Q: The target is a serine/threonine protein phosphatase from Actinomycetes, possibly a single domain of it: MASRFEHRRPEDNEHVGYIELNDDGLFVPFNLLQQPTGEPMELDEAEELLNAAGLKNLAEEWILTNEDGSTTRVRIQEVTRESVVVALALDSETVAKALDLTKSIELQLPTDRLQPST

The starting binder is a nanobody: QVQLVESGGALVQPGGSLRLSCAASGFTFGKSSDRWYRQAPGKEREWVAGINPTGGGTSYEDSVEGRFTISRDDARNTVYLQMNSLKPEDTAVYYCTKIYYNDERYIIRFYWGQGTQVTVSS

Predicted complex (target, then binder):
Amino acid sequence: MASRFEHRRPEDNEHVGYIELNDDGLFVPFNLLQQPTGEPMELDEAEELLNAAGLKNLAEEWILTNEDGSTTRVRIQEVTRESVVVALALDSETVAKALDLTKSIELQLPTDRLQPST
Amino acid sequence: QVQLVESGGALVQPGGSLRLSCAASGFTFGKSSDRWYRQAPGKEREWVAGINPTGGGTSYEDSVEGRFTISRDDARNTVYLQMNSLKPEDTAVYYCTKIYYNDERYIIRFYWGQGTQVTVSS
């Protein structure tokens, strides 16, 4: 029976991800988007992985897969336990061509439509 | 609404120094995780430096460690990047990001600045 719990970094109590105990008695680390970030491992290893990563990767650019299969570069604006809000990853040239500079998209978590750009 | 404004970018000769500032305007509550990123022409944005909400945990990308220092003035709600021994490869638009966690609503919000240009050229 799987059990997933919030993990907070001891240094600053920042919510940096989740850890799930699997049926084999090992622990799987998850980011705040509920995506796995490692293979099953020992609890201390999963904790160290999440503590070291923190929220750094969430502050990068992400790739959104649109319903037609095309992709859009986005940045994360807001994350809750159940949802993520993203917006276009704009530069000055892209902003000049886009009329809707505040457009954002809310997705329910978990989602397979968001992947890191790298 | 929180808005971030970077400043301090300039044209400087190799070996020079600059201090960038990133000031939050609007209401902000609690402490934030603050980060500096940069993006050179034709390249992907890359992380440069970060500071934890407590102010004691700082980290740097390898190529800037020892030359750049991130710091924060909580009273002014401002994060700084002191850049010393600047090299042409440090030329980029520098962006700051502030990440806030709202414990009562379990919401994590990300704010990005518009960037400030740093040019290192002889």
């Amino acid at each position: 029976m799987a059990s997933r719990f919030e993990h907070r970094r001891p240094e600053d109590n920042e919510h940096v991800g989740y850890i799930e105990l699997n049926d084999d008695g090992l622990f799987v680390p998850f980011n705040l988007l509920q995506q796995p970030t490692g293979e099953p491992m020992e609890l201390d290893e999963a904790e160290e992985l999440l503590n070291a990563a923190g929220l750094k990767n969430l502050a990068e650019e992400w790739i959104l897969t649109n319903e037609d299969g095309s992709t859009t570069r986005v940045r994360i604006q807001e994350v809750t336990r159940e949802s993520v809000v993203v917006a276009l990853a704009l530069d000055s040239e892209t902003v000049a061509k886009a009329l809707d500079l505040t457009k954002s998209i809310e997705l329910q978590l978990p989602t397979d439509r968001l992947q890191p750009s790298t | 609404q929180v808005q971030l404004v970077e400043s301090g970018g300039a044209l400087v000769q190799p070996g020079g120094s600059l201090r960038l500032s990133c000031a939050a305007s609007g209401f902000t509550f609690g402490k934030s995780s603050d980060r500096w990123y940069r993006q050179a022409p034709g390249k992907e944005r890359e992380w440069v430096a970060g500071i934890n909400p407590t102010g004691g945990g700082t980290s740097y990308e390898d190529s800037v460690e020892g030359r750049f220092t991130i710091s924060r003035d909580d009273a002014r709600n401002t994060v700084y990047l002191q850049m010393n021994s600047l090299k042409p490869e440090d030329t980029a638009v520098y962006y700051c990001t502030k990440i806030y966690y709202n414990d009562e609503r379990y919401i994590i919000r990300f704010y990005w600045g518009q960037g400030t240009q740093v040019t290192v050229s002889s």

Where do they meet?

A: The structures and binding changes here all come from computation rather than laboratory measurement. Numbering is sequential along each chain, not by an antibody scheme.

The binder's CDR3 loop runs along a target strand, with binder Ile108 and Phe110 forming backbone hydrogen bonds to target Val79 and Gln77. CDR3 side chains cover a hydrophobic patch including target Leu32, Leu55 and Leu58, while CDR1 and CDR2 meet an acidic loop carrying target Glu11, Asp12 and Glu14.

Q: Sort threonine 97 to valine with isoleucine 108 to valine: stronger binder, weaker binder, or no change?

A: No predicted change, so the starting design remains the running best. In CDR3, position 97 loses only a glancing touch on target Ala59. Binder Val108 keeps the backbone bond and rests against target Leu55 and Val79 instead of Leu32, plausibly an even hydrophobic trade.

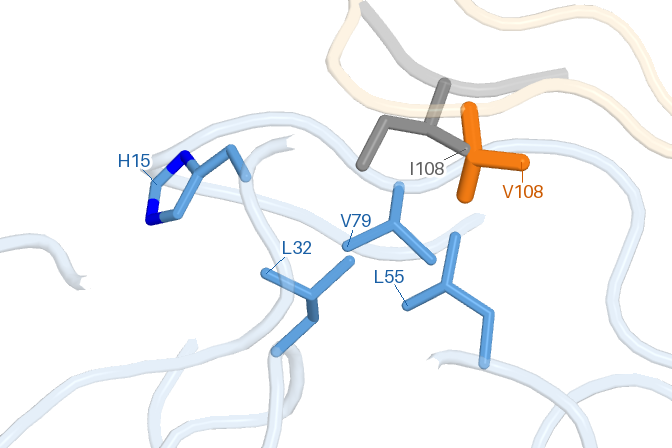
Isoleucine 108 to valine, with the old side chain gray, the new one orange, and target His15, Leu32, Leu55 and Val79 blue. Here and below, any dashes link polar atoms that lie close in one sampled model; the text counts only contacts that most of the models share.

Q: Is serine 33 to aspartate with tyrosine 106 to phenylalanine better, worse, or the same?

A: Better, by prediction, and both carry forward. CDR1 position 33 loses its hydrogen bond to target Glu14, and CDR3 position 106 moves from target Arg81 to Glu78. The pose shifts, bringing binder Ile107 against target His15 and Leu32. That packing may help, but neither substitution can be credited alone.

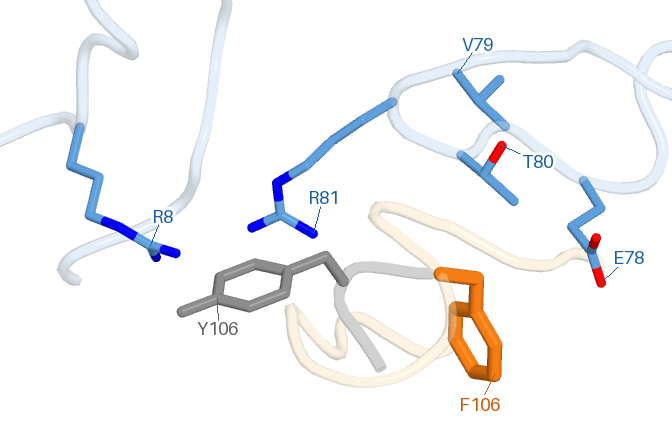
Tyrosine 106 to phenylalanine near target Glu78, Thr80 and Arg81.

Q: Would ordering phenylalanine 110 to valine give me a better binder?

A: Yes, a better predicted binder, and the new running best. Binder Val110 keeps the backbone bond and the contacts with target Leu58 and Ile76, giving up packing on Ala59 and Gln77. The binder resettles, with its Ile99 reaching target Leu55. A smaller hydrophobic side chain may let the loop seat more comfortably.

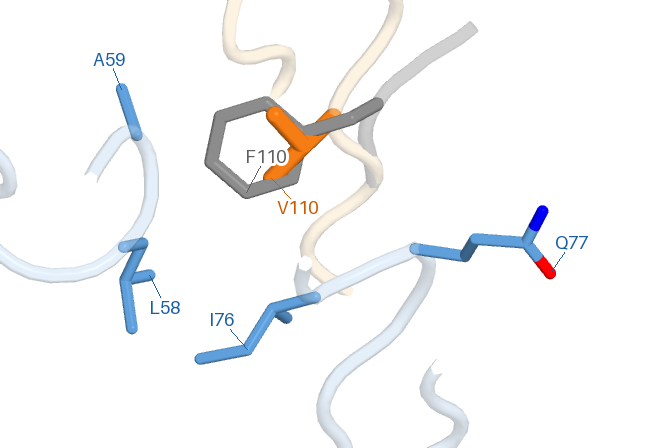
Phenylalanine 110 to valine among target Leu58, Ala59, Ile76 and Gln77.

Q: Say what glycine 57 to serine does to the interaction.

A: Nothing notable; the modelled interaction holds, and glycine stays. This CDR2 position has no steady partner beforehand, and serine only grazes target Glu11, probably too little to matter.

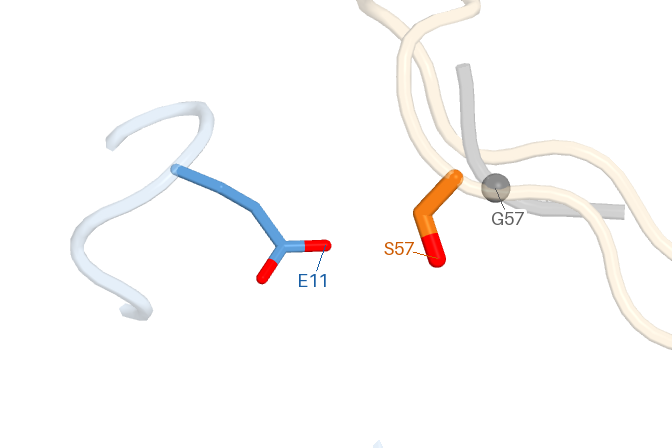
Glycine 57 to serine beside target Glu11.

Q: With arginine 109 to tyrosine and valine 110 to glycine, would binding suffer?

A: Yes, predicted binding suffers badly, and the pair is dropped. The mutant cannot be placed reliably, so its contacts are unknown. It removes the charge that pairs with target Glu78 and the side chain covering target Leu58 and Ile76; either loss could be responsible.

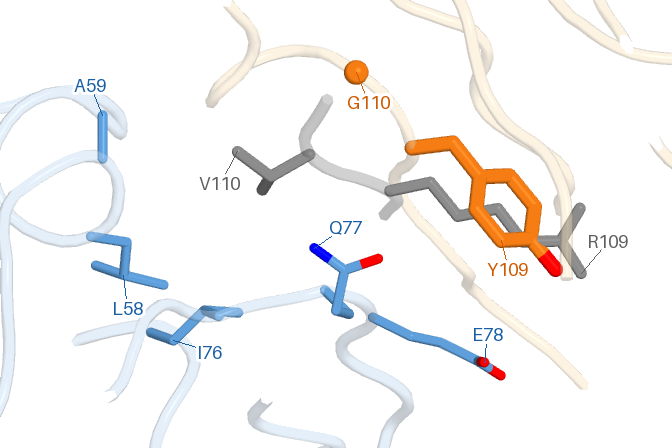
Arginine 109 to tyrosine and valine 110 to glycine near target Leu58, Ile76 and Glu78.

Q: Could aspartate 103 to isoleucine with valine 110 to threonine boost affinity?

A: No, computed binding falls sharply, so neither is kept. No trustworthy pose emerges. Isoleucine cannot replace the salt bridge from CDR3 Asp103 to target Arg8, and threonine puts a hydroxyl where valine meets hydrophobic residues. Both are plausible costs.

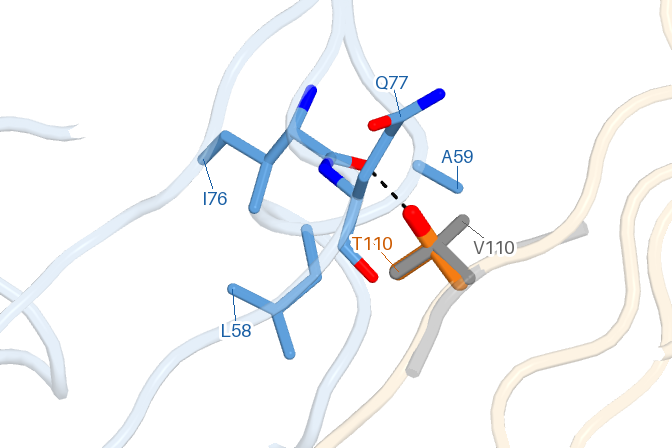
Valine 110 to threonine near target Leu58, Ile76 and Gln77.

Q: Which bin does isoleucine 108 to leucine belong in: stronger, weaker, or no change?

A: Much weaker, by prediction, so isoleucine stays. Leucine retains target Leu32 and the backbone bond, but trades packing on target Leu58 for Val79. The pose shifts, separating binder Ile99 from target Leu55 and binder Phe106 from target Arg81. Merely moving a side-chain branch seems to unsettle the neighbours.

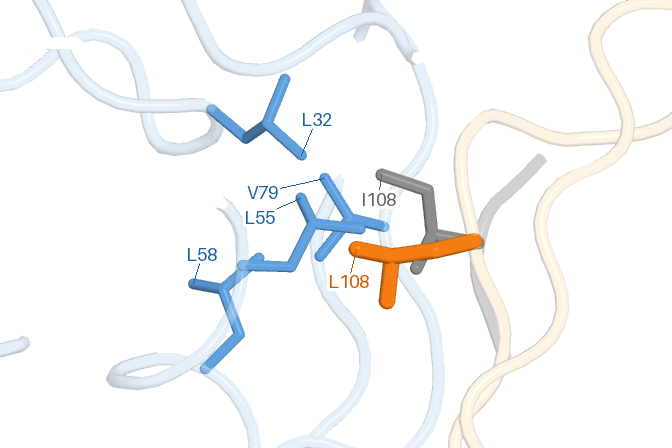
Isoleucine 108 to leucine among target Leu32, Leu55, Leu58 and Val79.

Q: How does tyrosine 101 to arginine compare with the running best?

A: It is predicted to bind about the same and is not adopted. In CDR3, the ring's contact with target His15 gives way to a hydrogen bond to that residue's backbone and packing against target Glu14, apparently a balanced exchange.

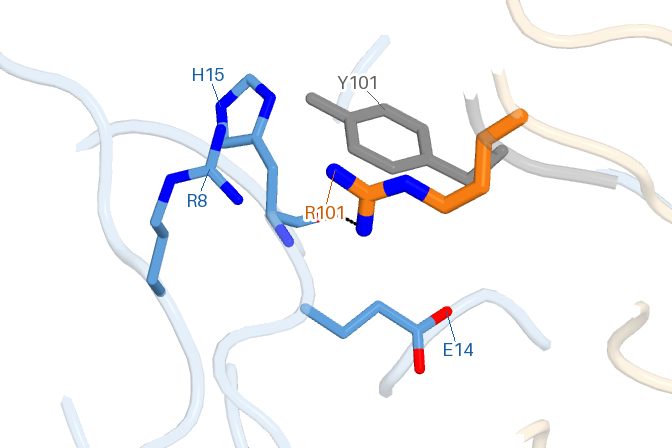
Tyrosine 101 to arginine near target Arg8, Glu14 and His15.

Q: Would I get a better binder from aspartate 103 to tryptophan with isoleucine 107 to phenylalanine?

A: No, a far worse one is expected, and both are discarded. Beforehand, binder Asp103 pairs with target Arg8 and binder Ile107 lies against target Glu78. Lost charge or added bulk could explain the drop, but the mutant has no dependable pose to check.

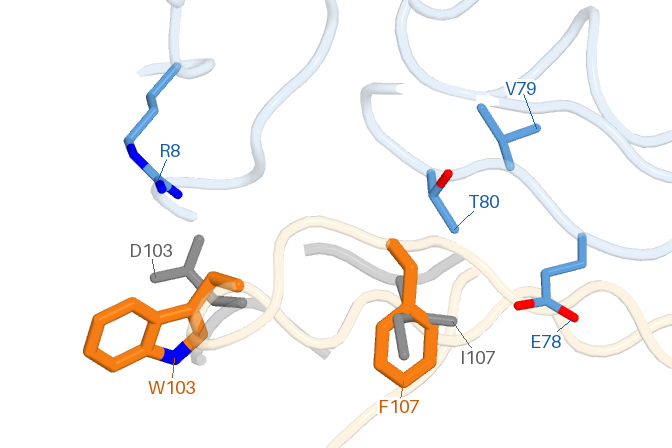
Aspartate 103 to tryptophan and isoleucine 107 to phenylalanine near target Arg8 and Glu78.

Q: What do glycine 57 to arginine and isoleucine 108 to tyrosine do together?

A: They tighten the modelled interaction, and both join the running best. Binder Arg57 reaches target Glu11 for a salt bridge that glycine cannot make, despite the like charge of target Arg9 nearby. Binder Tyr108 keeps isoleucine's contacts, adds target His15, Leu55 and Val79 to its packing, and hydrogen bonds to the His15 backbone. Either substitution, or both, could supply the gain.

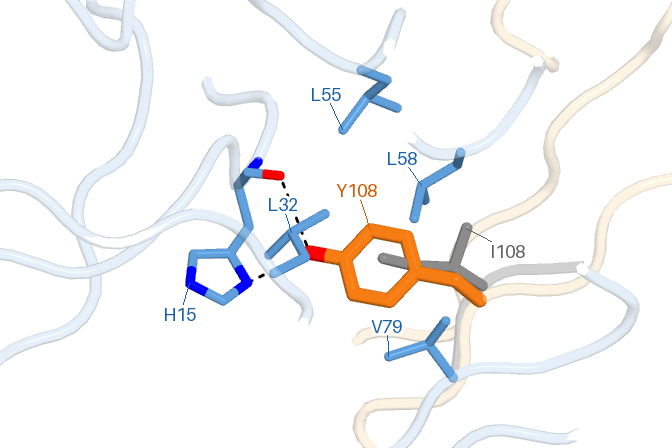
Isoleucine 108 to tyrosine among target His15, Leu32, Leu55, Leu58 and Val79.

Q: Would binding suffer from tyrosine 101 to serine with phenylalanine 106 to proline?

A: No, it is predicted to hold steady, leaving the running best unchanged. Position 101 leaves target His15 and just brushes Glu14. Binder Phe106, by now touching target Glu6, His15, Tyr18, Thr80 and Arg81, becomes a proline against target Glu78. Binder Ile107 takes over target Thr80 and Arg81 and bonds to the Val79 backbone, which may compensate.

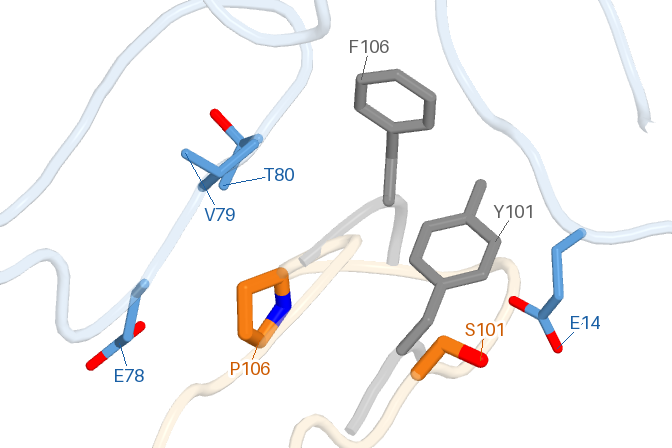
Tyrosine 101 to serine and phenylalanine 106 to proline near target Glu14 and Glu78, with the old binder laid onto the new pose.

Q: Could phenylalanine 106 to valine boost affinity?

A: No, computed binding stays level, and phenylalanine remains. Valine likewise exchanges the ring's broad contacts for target Glu78, and binder Ile107 again fills in, though the salt bridge to target Arg8 is lost. This stretch of CDR3 seems able to rearrange.

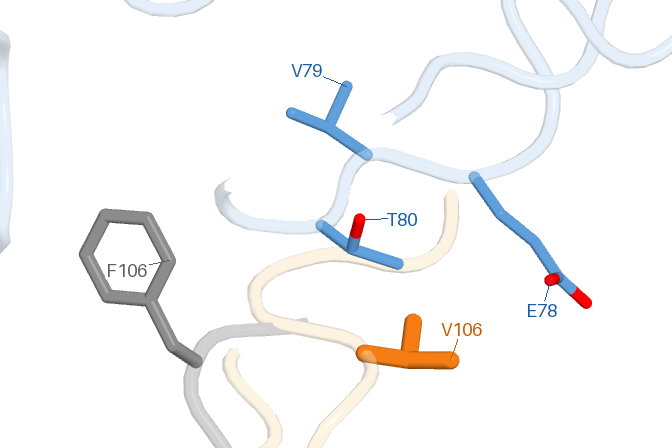
Phenylalanine 106 to valine near target Glu78, Val79 and Thr80, with the old binder laid onto the new pose.

Q: Sort aspartate 33 to valine: stronger, weaker, or no change?

A: Weaker, by prediction, so aspartate stays. Both side chains touch target Leu55, and valine removes a like charge near target Glu14, so the local contacts do not explain it. The cost may lie elsewhere, as binder Asn52 and Thr54 let go of target Asp12.

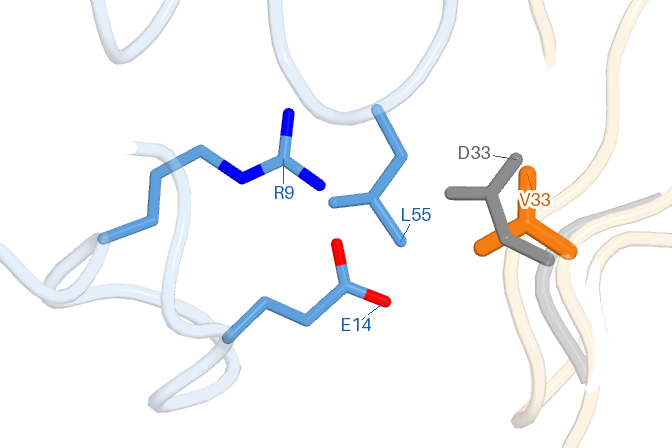
Aspartate 33 to valine near target Arg9, Glu14 and Leu55.

Q: Is glycine 30 to serine with tyrosine 108 to isoleucine better, worse, or the same?

A: Predicted binding is worse, and neither is kept. CDR1 position 30 makes no lasting contact either way. Binder Ile108 lacks tyrosine's hydrogen bond to target His15 and its packing on His15, Leu55 and Val79. That suggests the tyrosine matters, although an effect of the serine cannot be excluded.

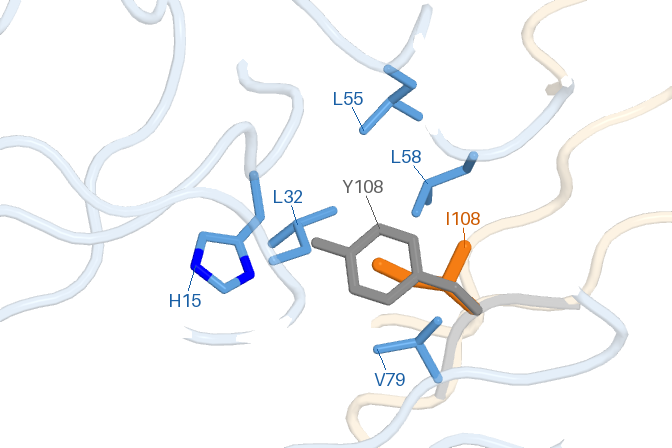
Tyrosine 108 to isoleucine among target His15, Leu32, Leu55, Leu58 and Val79.

Q: Would ordering asparagine 52 to histidine with isoleucine 99 to leucine give me a better binder?

A: No, a much worse one is predicted, so the pair is set aside. In CDR2, His52 keeps the hydrogen bond to target Asp12 and adds one to Arg9; in CDR3, Leu99 still covers target Leu55 and Leu58. Binder Asp33 and Thr97 lose touch with target Leu55 and Ala59, respectively, but the contacts hardly account for so large a drop.

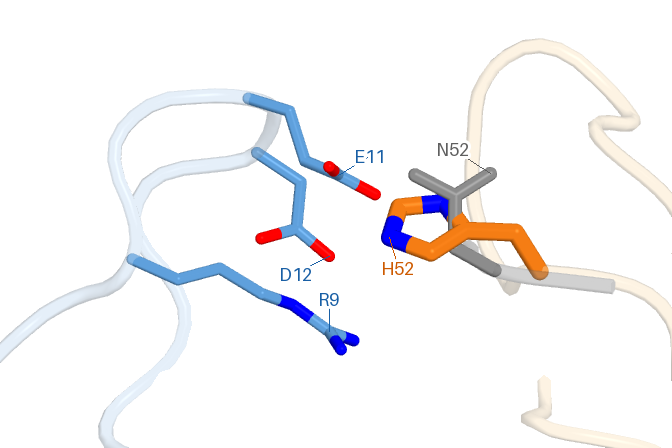
Asparagine 52 to histidine near target Arg9, Glu11 and Asp12.

Q: Say what proline 53 to histidine does to the interaction.

A: It tightens the predicted interaction and is carried forward. This CDR2 residue moves from target Glu14 to Asp12, which binder Thr54 releases. Elsewhere, binder Arg35 gains a salt bridge with target Glu60, and binder Arg57 leans on target Arg9, so part of the benefit may be indirect.

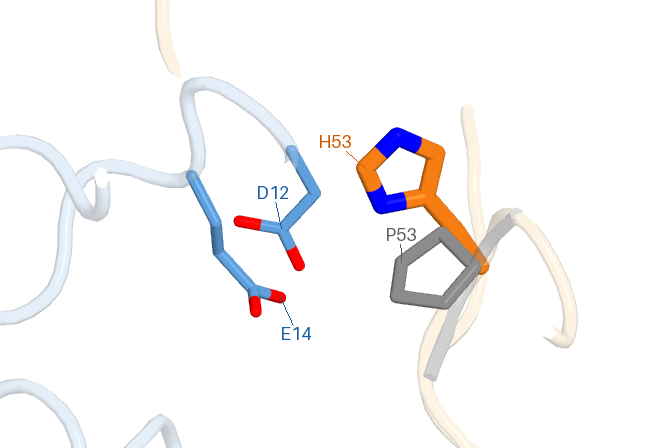
Proline 53 to histidine near target Asp12 and Glu14.

Q: Which design comes out best overall?

A: This one, with a confidently modelled interface and far better predicted binding than the start: QVQLVESGGALVQPGGSLRLSCAASGFTFGKSDDRWYRQAPGKEREWVAGINHTGGRTSYEDSVEGRFTISRDDARNTVYLQMNSLKPEDTAVYYCTKIYYNDERFIYRVYWGQGTQVTVSS

It carries serine 33 to aspartate, proline 53 to histidine, glycine 57 to arginine, tyrosine 106 to phenylalanine, isoleucine 108 to tyrosine and phenylalanine 110 to valine.

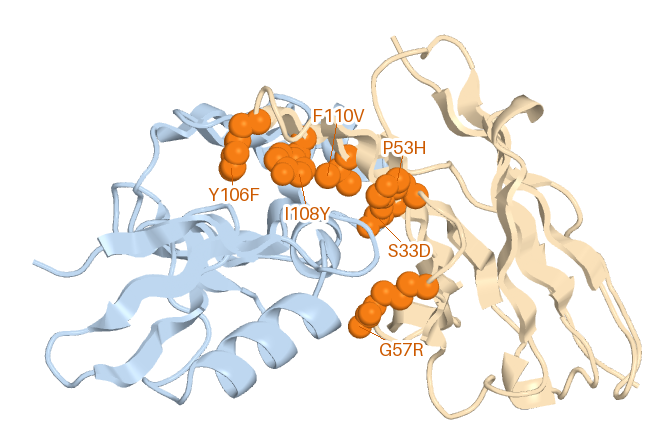
The final complex, with the target pale blue, the binder pale orange, and side chains that differ from the start as orange spheres.

Q: What does this target want from a binder?

A: The predictions favor a CDR3 whose backbone pairs with target Gln77 and Val79 while its side chains fit the leucine patch: a compact valine at 110 and, probably, a tyrosine at 108 that both packs and hydrogen bonds. Around that core, the favored design sets binder Arg57, Asp103 and Arg109 against the opposite charges of target Glu11, Arg8 and Glu78, though none of these bridges is shown to be essential. Near the acidic loop, histidine is preferred to proline at binder position 53, and aspartate to valine at 33. Binder positions 101 and 106 tolerate varied side chains.

The predictions argue against leucine at 108, and against the paired changes that remove a charge at 103 or 109 while making 110 polar or tiny, or 107 bulky. Histidine at 52 with leucine at 99 is also best avoided, even though its contacts look nearly intact.